Scientist: The surface this nanobody covers on MraZ, a transcriptional repressor from Metamycoplasmataceae, includes a helical patch, a stretch of strand and a nearby loop.

The target is: MFIGQFERSIDSKNRVVLPPSFKNDLGNIFYLTISSGKKLEIRNVQEFENFVDKIDQNNQLDPNIQKYKRFILARTIKVETDKLGRFLIPENFLKAIAIKKTISFVGMGRIIEIWASENLEMQLDELENDSTIDDLAAEMLKKGYKL

The starting binder is: QVQLVESGGGLVQPGGSLRLSCAASGSLFRLSIIGWYRQAPGKQRELVAHINLDGSTNYADSVKGRFTISRDNAKNTVYLQMNSLKPEDTAVYYCNEEILVPDPDSSDGVWVPHSWGQGTQVTVSS

Folding the sequences together gives this model.
Amino acid sequence: MFIGQFERSIDSKNRVVLPPSFKNDLGNIFYLTISSGKKLEIRNVQEFENFVDKIDQNNQLDPNIQKYKRFILARTIKVETDKLGRFLIPENFLKAIAIKKTISFVGMGRIIEIWASENLEMQLDELENDSTIDDLAAEMLKKGYKL
Amino acid sequence: QVQLVESGGGLVQPGGSLRLSCAASGSLFRLSIIGWYRQAPGKQRELVAHINLDGSTNYADSVKGRFTISRDNAKNTVYLQMNSLKPEDTAVYYCNEEILVPDPDSSDGVWVPHSWGQGTQVTVSS
């Protein structure tokens, strides 16, 4: 279970230190995916297998499934950490999240997100302003979400 | 971790064909990006072809149009069909999973397997 938020610098060789609290559940080999919304997603091997299995349960000739696979699976790589717990984020992955200075890791329960830190700050600031998160929670409850 | 074993090498005349097999053990084979590599005597190991998670393929310029990589998930096997073989294709051929690792000497990292098997020898000679 991945929880918490951790800001990290990217070094001159595009390497990033994995937060130590994520290490045991993630392992030293995992999957890095370019996702929608200018973020990356990290899955351990088991979680990635579960993710692909759900996609594979659909009709593989369905154009929507083919588009989704192209967006997600073609933009997924397998990465390994070094002895210092660092892994490499390819330049095109950094461009996809509009990187500026630092990244932030966000634990989302079963997966980890990676954001450009400035973009994450904007997202969180919007949610804290003018009861926005309270309004969101109220609308979700009306639609039958469990909170 | 996926375990991979190469086979199918041999001696063939120029213009001939061979099909190499890369047999994998483990249920996670279909989640692997598999590459074929080769190492000629006195040269560094080089990537020849790879097949991505969505089934798309990439080839080294020296083999485009002559080699075809494919995978059979039911048999946990990746194939390299090599046609129109040339003496320059003589090498030990290896398959391995492509994993991006940091490289202390490079800013781009390296797409390297974390372990190499024995490989399979391909010799193209008249």

Colleague: All structures and outcomes here are computed predictions, not assay measurements. Numbering runs sequentially along each chain, without an antibody scheme.

Scientist: The first round changes binder histidine 114 to leucine, in CDR3, where it has no steady target contact. With only that difference, would binding remain the same?

Colleague: No, predicted binding drops sharply, and no reliable pose emerges. The contacts don't explain why.

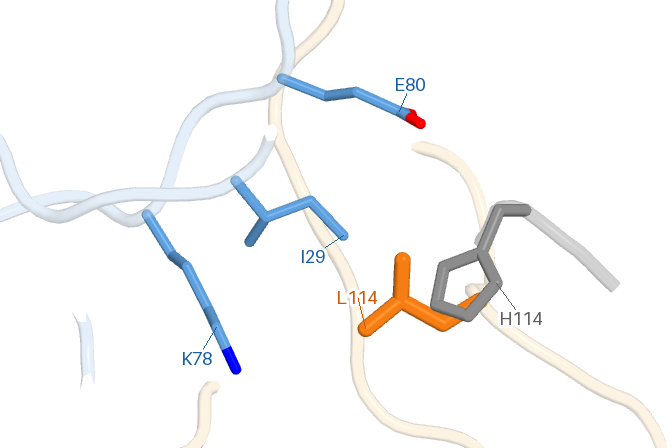
Histidine 114 to leucine near target Ile29, Lys78 and Glu80, with the old side chain gray, the new orange and target residues blue. Throughout, dashed lines are the polar contacts of just the one model drawn; the description keeps to bonds found in a majority of the models.

Scientist: Next come aspartate 54 to phenylalanine in CDR2 and proline 104 to methionine in CDR3. Asp54 rests against target Ala74, and Pro104's backbone hydrogen-bonds to target Lys13. Would these be a step backward?

Colleague: Yes, a large predicted one, with no trustworthy pose. The ring may crowd the site, or the loop may miss proline's rigidity.

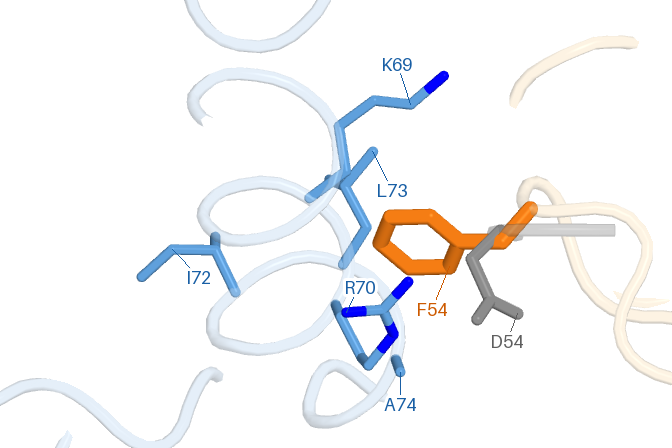
Aspartate 54 to phenylalanine, overlaid on the earlier pose near target Leu73 and Ala74.

Scientist: CDR1's Leu28 lies against target Val45 and Glu49, while CDR3's Val101 grazes target Glu80. What do leucine 28 to asparagine and valine 101 to serine do?

Colleague: They strengthen predicted binding, giving a new running best. Asn28 only brushes its neighbours, and the binder loses Leu53's contact with target Phe48 and Pro104's hydrogen bond. But Ser101 hydrogen-bonds to Glu80. A hydroxyl suits a carboxylate, though either substitution could be responsible.

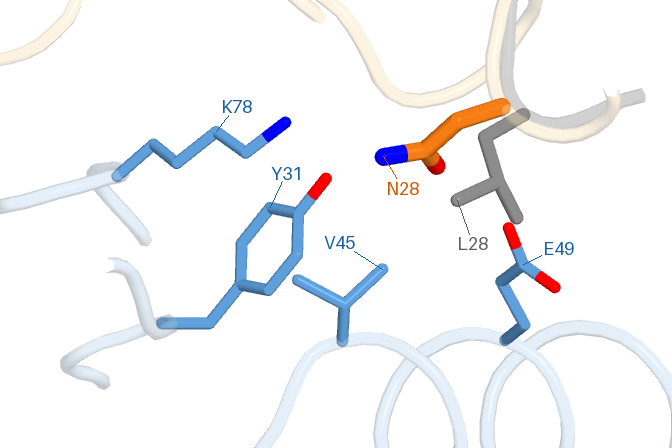
Leucine 28 to asparagine near target Val45 and Glu49.

Scientist: CDR3's Trp111 leans on target Ile77. Give me a call on tryptophan 111 to leucine: keep, cut, or indifferent?

Colleague: Indifferent; predicted binding is flat, so tryptophan stays. Leucine makes no lasting contact, and binder Ser107 leaves target Lys13, suggesting both contacts are dispensable.

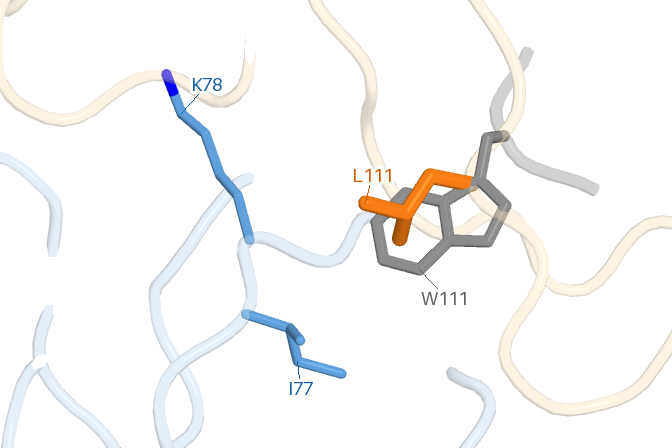
Tryptophan 111 to leucine near target Ile77 and Lys78.

Scientist: In CDR3, Ser107 touches target Lys13, and His114 now skims target Glu80. With serine 107 to proline and histidine 114 to leucine, would binding match the running best?

Colleague: No, it is predicted to decrease. Pro107 adds a backbone hydrogen bond to target Asn14, while Leu114 just grazes target Ile29. Its earlier showing makes leucine the likelier culprit.

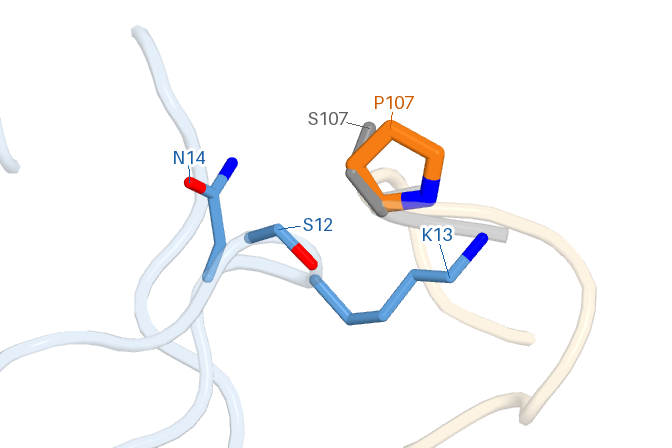
Serine 107 to proline near target Ser12, Lys13 and Asn14.

Scientist: CDR1's Arg30 forms salt bridges with target Asp53 and Asp56, and His114 still skims Glu80. Would arginine 30 to asparagine with histidine 114 to arginine be a step backward?

Colleague: No, more like standing still in the prediction, and neither is adopted. Both new residues lack steady contacts, while binder Ser107 gains a backbone hydrogen bond to target Asn14. The bridges may contribute little, or their loss may be offset.

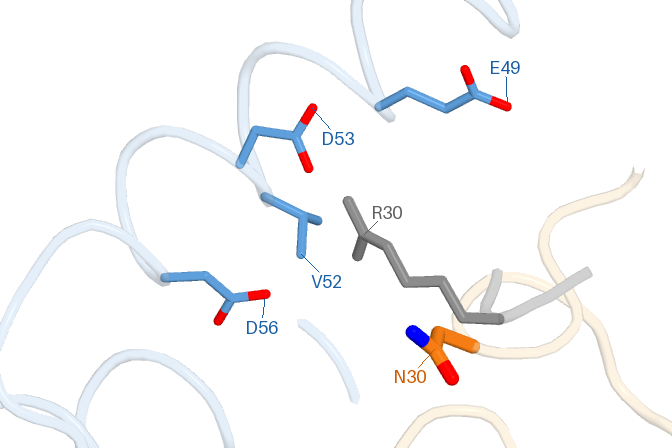
Arginine 30 to asparagine near target Asp53 and Asp56.

Scientist: In CDR3, Ile99 lies along target Lys78, Val79 and Glu80, Ser101 bonds to Glu80, and Ser107 touches Lys13. What do isoleucine 99 to valine, serine 101 to valine and serine 107 to proline do?

Colleague: They greatly weaken predicted binding, leaving no dependable pose. Losing Ser101's hydroxyl is a plausible cause, but it isn't isolated.

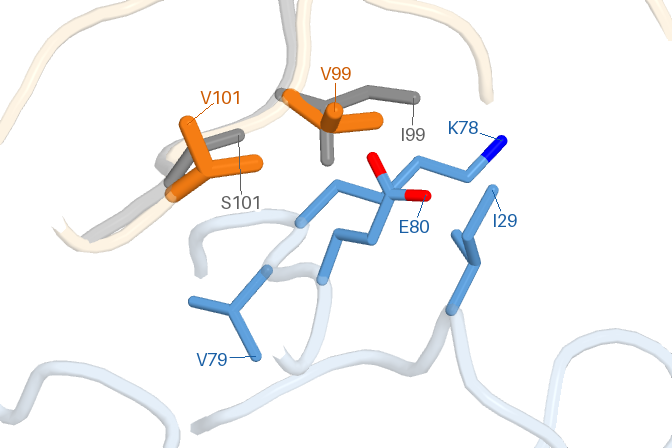
Isoleucine 99 to valine and serine 101 to valine near target Lys78, Val79 and Glu80.

Scientist: CDR3's Leu100 pairs backbones with target Lys78 and Glu80, and contacts Val79, Leu88 and Pro90. Your call on leucine 100 to tyrosine?

Colleague: Indifferent; modelled binding is level, so leucine stays. Tyrosine keeps those interactions and reaches target Ile77. Binder Pro102 gains target Glu80 and Arg86, while Ser107 loses Lys13. This hydrophobic patch apparently accepts a ring without rewarding it.

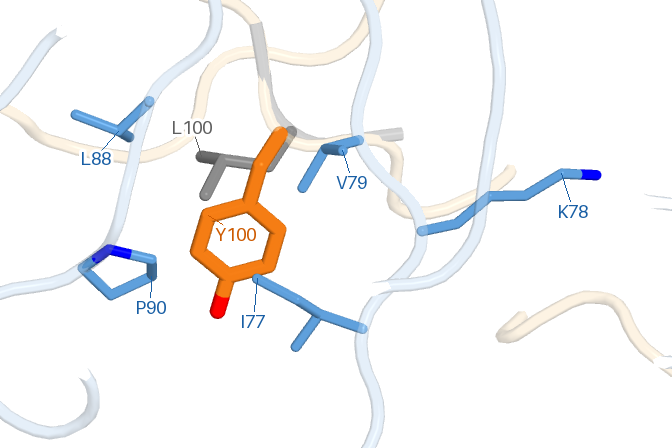
Leucine 100 to tyrosine near target Ile77, Val79, Leu88 and Pro90.

Scientist: CDR2's Leu53 contacts target Leu73 and Thr76. In CDR3, Pro102 meets target Arg15, Asp82 and Phe87, and Ser106 brushes Lys13 and Leu88. Would binding hold with leucine 53 to isoleucine, proline 102 to alanine and serine 106 to aspartate?

Colleague: No, predicted binding falls. Ile53 loses Thr76, Ala102 keeps proline's partners, and Asp106 has no steady partner. A looser loop or the added charge might be responsible.

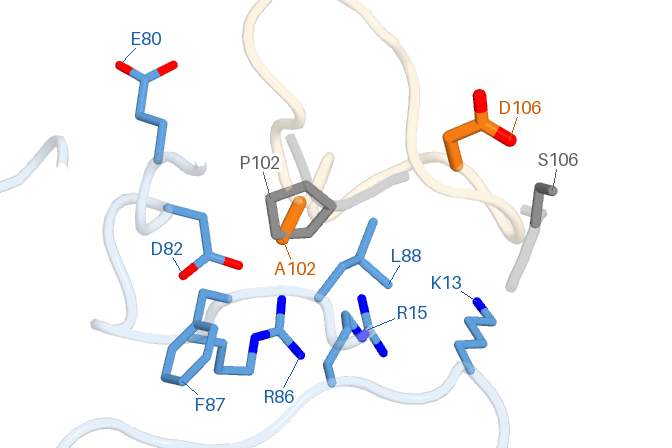
Proline 102 to alanine and serine 106 to aspartate near target Lys13, Arg15, Asp82 and Phe87.

Scientist: CDR1's Ile34 has no steady contact, CDR3's Glu98 grazes target Lys78, and Ser107 touches Lys13. Would isoleucine 34 to methionine, glutamate 98 to leucine and serine 107 to proline set the binder back?

Colleague: No, they are a predicted step forward, and all enter the running best. Met34 and Leu98 add no contacts. Pro107 nestles against target Lys13 and Asn14, with a backbone hydrogen bond to Asn14. It may steady the loop, but earlier combinations containing it fared worse, so the credit is uncertain.

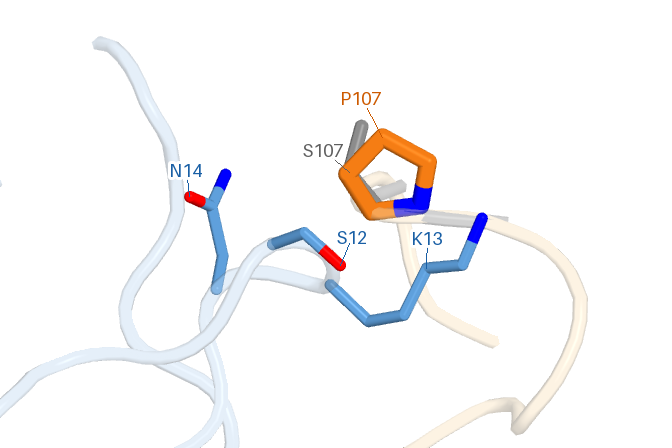
Serine 107 to proline beside target Lys13 and Asn14.

Scientist: Binder Ile99 now touches target Ile29 as well as Lys78, Val79 and Glu80. What does isoleucine 99 to valine do alone?

Colleague: It strengthens predicted binding and joins the running best. Valine gives up Ile29, binder Glu97 packs less against Lys78, and Leu100 loses Val79 and Pro90. Contacts don't explain the gain; perhaps the smaller branched residue sits more easily along the strand in this version of the loop.

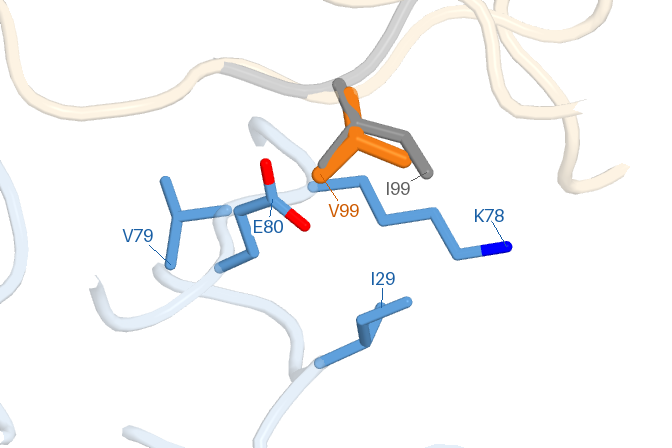
Isoleucine 99 to valine near target Ile29, Lys78, Val79 and Glu80.

Scientist: Binder Asp54 rests on target Leu73 and Ala74. Leu100 pairs with the strand and touches target Leu88, which CDR3's Asp108 grazes. Keep or cut aspartate 54 to threonine, leucine 100 to glutamate and aspartate 108 to serine?

Colleague: Cut; predicted binding is far worse, with no credible pose. A charge at 100 probably suits that hydrophobic patch poorly, though the other substitutions may contribute.

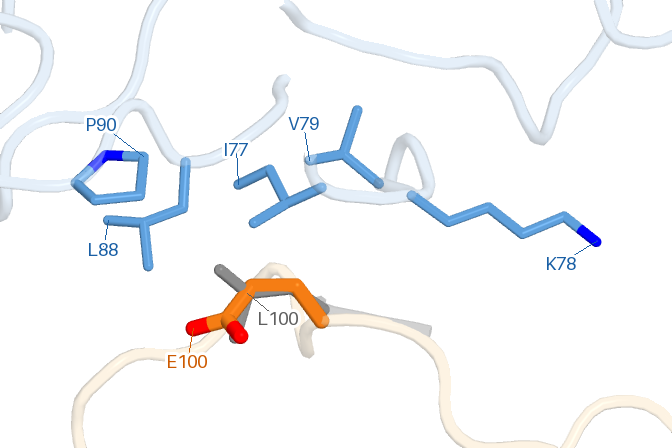
Leucine 100 to glutamate near target Val79, Leu88 and Pro90.

Scientist: Binder Arg30 still bridges target Asp53 and Asp56. If arginine 30 to phenylalanine were the only difference, would binding remain the same?

Colleague: No, predicted binding plunges. The bridges vanish, and the ring barely reaches target Val52 and Lys69. CDR2 loses target Leu73, and CDR3's contacts shift. Since asparagine was tolerated in a pair, a bulky nonpolar ring beside the acids may matter more than the lost charge.

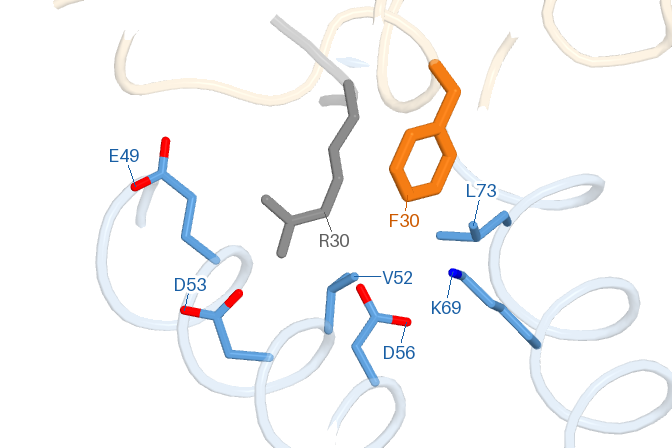
Arginine 30 to phenylalanine near target Val52, Asp53, Asp56 and Lys69.

Scientist: CDR1's Ile33 brushes target Lys78, Asp54 rests on Leu73 and Ala74, and Leu100 holds the strand and Leu88. Would isoleucine 33 to threonine, aspartate 54 to threonine and leucine 100 to glutamine be a step backward?

Colleague: Yes, predicted binding worsens greatly, and the pose is unresolved. Even uncharged polarity may be unwelcome at 100, but Thr54 accompanies both polar replacements, so the blame remains open.

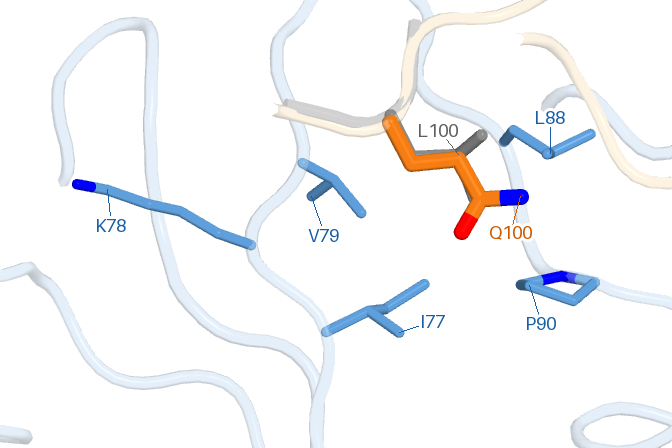
Leucine 100 to glutamine near target Val79, Leu88 and Pro90.

Scientist: Binder Arg30 and Asp54 have those same partners, and Pro107 engages target Lys13 and Asn14. What do arginine 30 to tyrosine, aspartate 54 to leucine and proline 107 to glutamate do?

Colleague: They weaken predicted binding severely. Tyr30 trades the bridges for contact with target Val52 and a hydrogen bond to Asp56. Leu54 keeps aspartate's neighbours, Glu107 loses Asn14, and binder His114 loses a hydrogen bond to target Glu80. A ring at 30 is again a suspect.

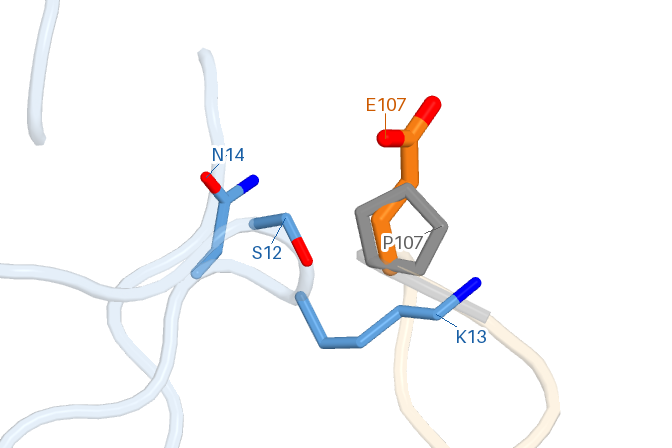
Proline 107 to glutamate near target Lys13 and Asn14.

Scientist: Binder Leu53 sits against target Tyr31, Leu73 and Thr76. Your call on leucine 53 to isoleucine alone?

Colleague: Indifferent; computed binding holds steady, and leucine stays. Isoleucine loses Thr76 but keeps the others, while binder Val99 gains target Ile29. Either aliphatic shape seems adequate, which points the earlier decline toward positions 102 and 106.

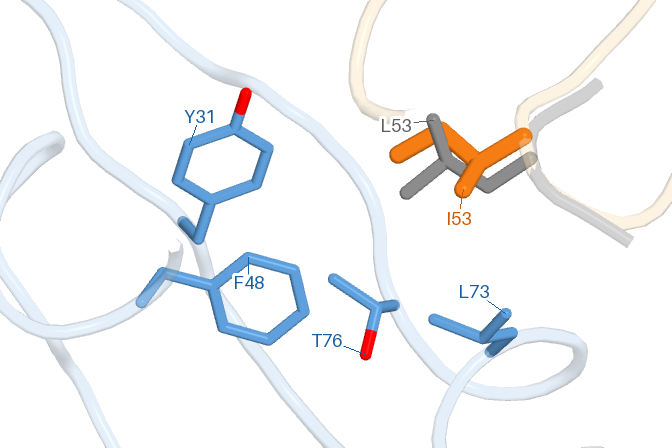
Leucine 53 to isoleucine near target Tyr31, Leu73 and Thr76.

Scientist: CDR1's Leu31 contacts target Phe48, Glu49 and Val52, and its backbone hydrogen-bonds to target Tyr31. Leu53 sits as before. Would binding be unchanged by leucine 31 to tyrosine and leucine 53 to tyrosine?

Colleague: No, it is predicted to fall steeply. The tyrosine at 31 reaches target Leu73 but loses Glu49 and the hydrogen bond. Tyr53 shifts to target Ala74, bonding to its backbone, and binder Asp54 loses its contacts. Together the rings probably overfill the site.

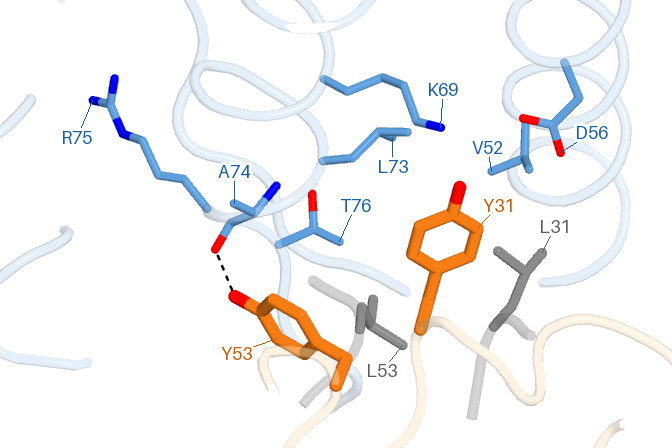
Leucine 31 to tyrosine and leucine 53 to tyrosine near target Val52, Leu73 and Ala74.

Scientist: Which design comes out best overall?

Colleague: The one carrying Asn28, Met34, Leu98, Val99, Ser101 and Pro107. It is predicted to bind far better than the start, with a confidently modelled interface.

Its sequence is: QVQLVESGGGLVQPGGSLRLSCAASGSNFRLSIMGWYRQAPGKQRELVAHINLDGSTNYADSVKGRFTISRDNAKNTVYLQMNSLKPEDTAVYYCNELVLSPDPDSPDGVWVPHSWGQGTQVTVSS

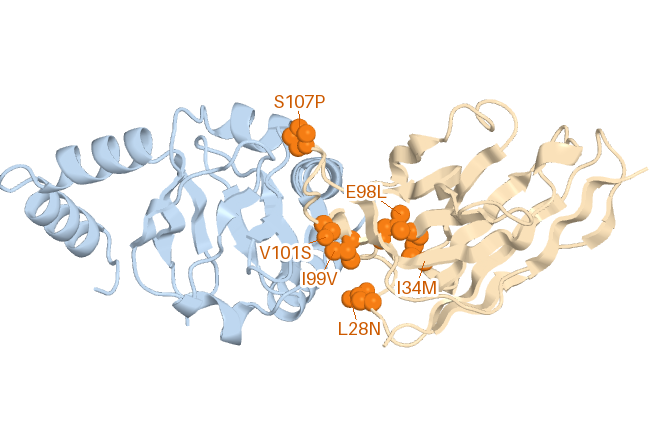
The final complex, with the target pale blue, the binder pale orange and side chains differing from the start as orange spheres.

Scientist: What does this target want from a binder?

Colleague: The predictions favor a CDR3 paired with the target strand at Lys78 and Glu80, with valine at 99 and leucine or tyrosine at 100. Around that pairing, binder Glu97 bridges Lys78, while Ser101 and His114 hydrogen-bond to Glu80. Prolines at 102 and 107 meet target Phe87 and the Lys13 loop respectively, though their separate contributions are unproven.

On the helical patch, they favor leucine at binder position 31, leucine or isoleucine at 53, aspartate at 54, and arginine at 30 facing the target's aspartates. They argue against aromatic rings at 30 and leucine at 114. Paired rings at 31 and 53, polar residues at 100 and replacements for Asp54 also look risky, although that evidence comes only from combined substitutions.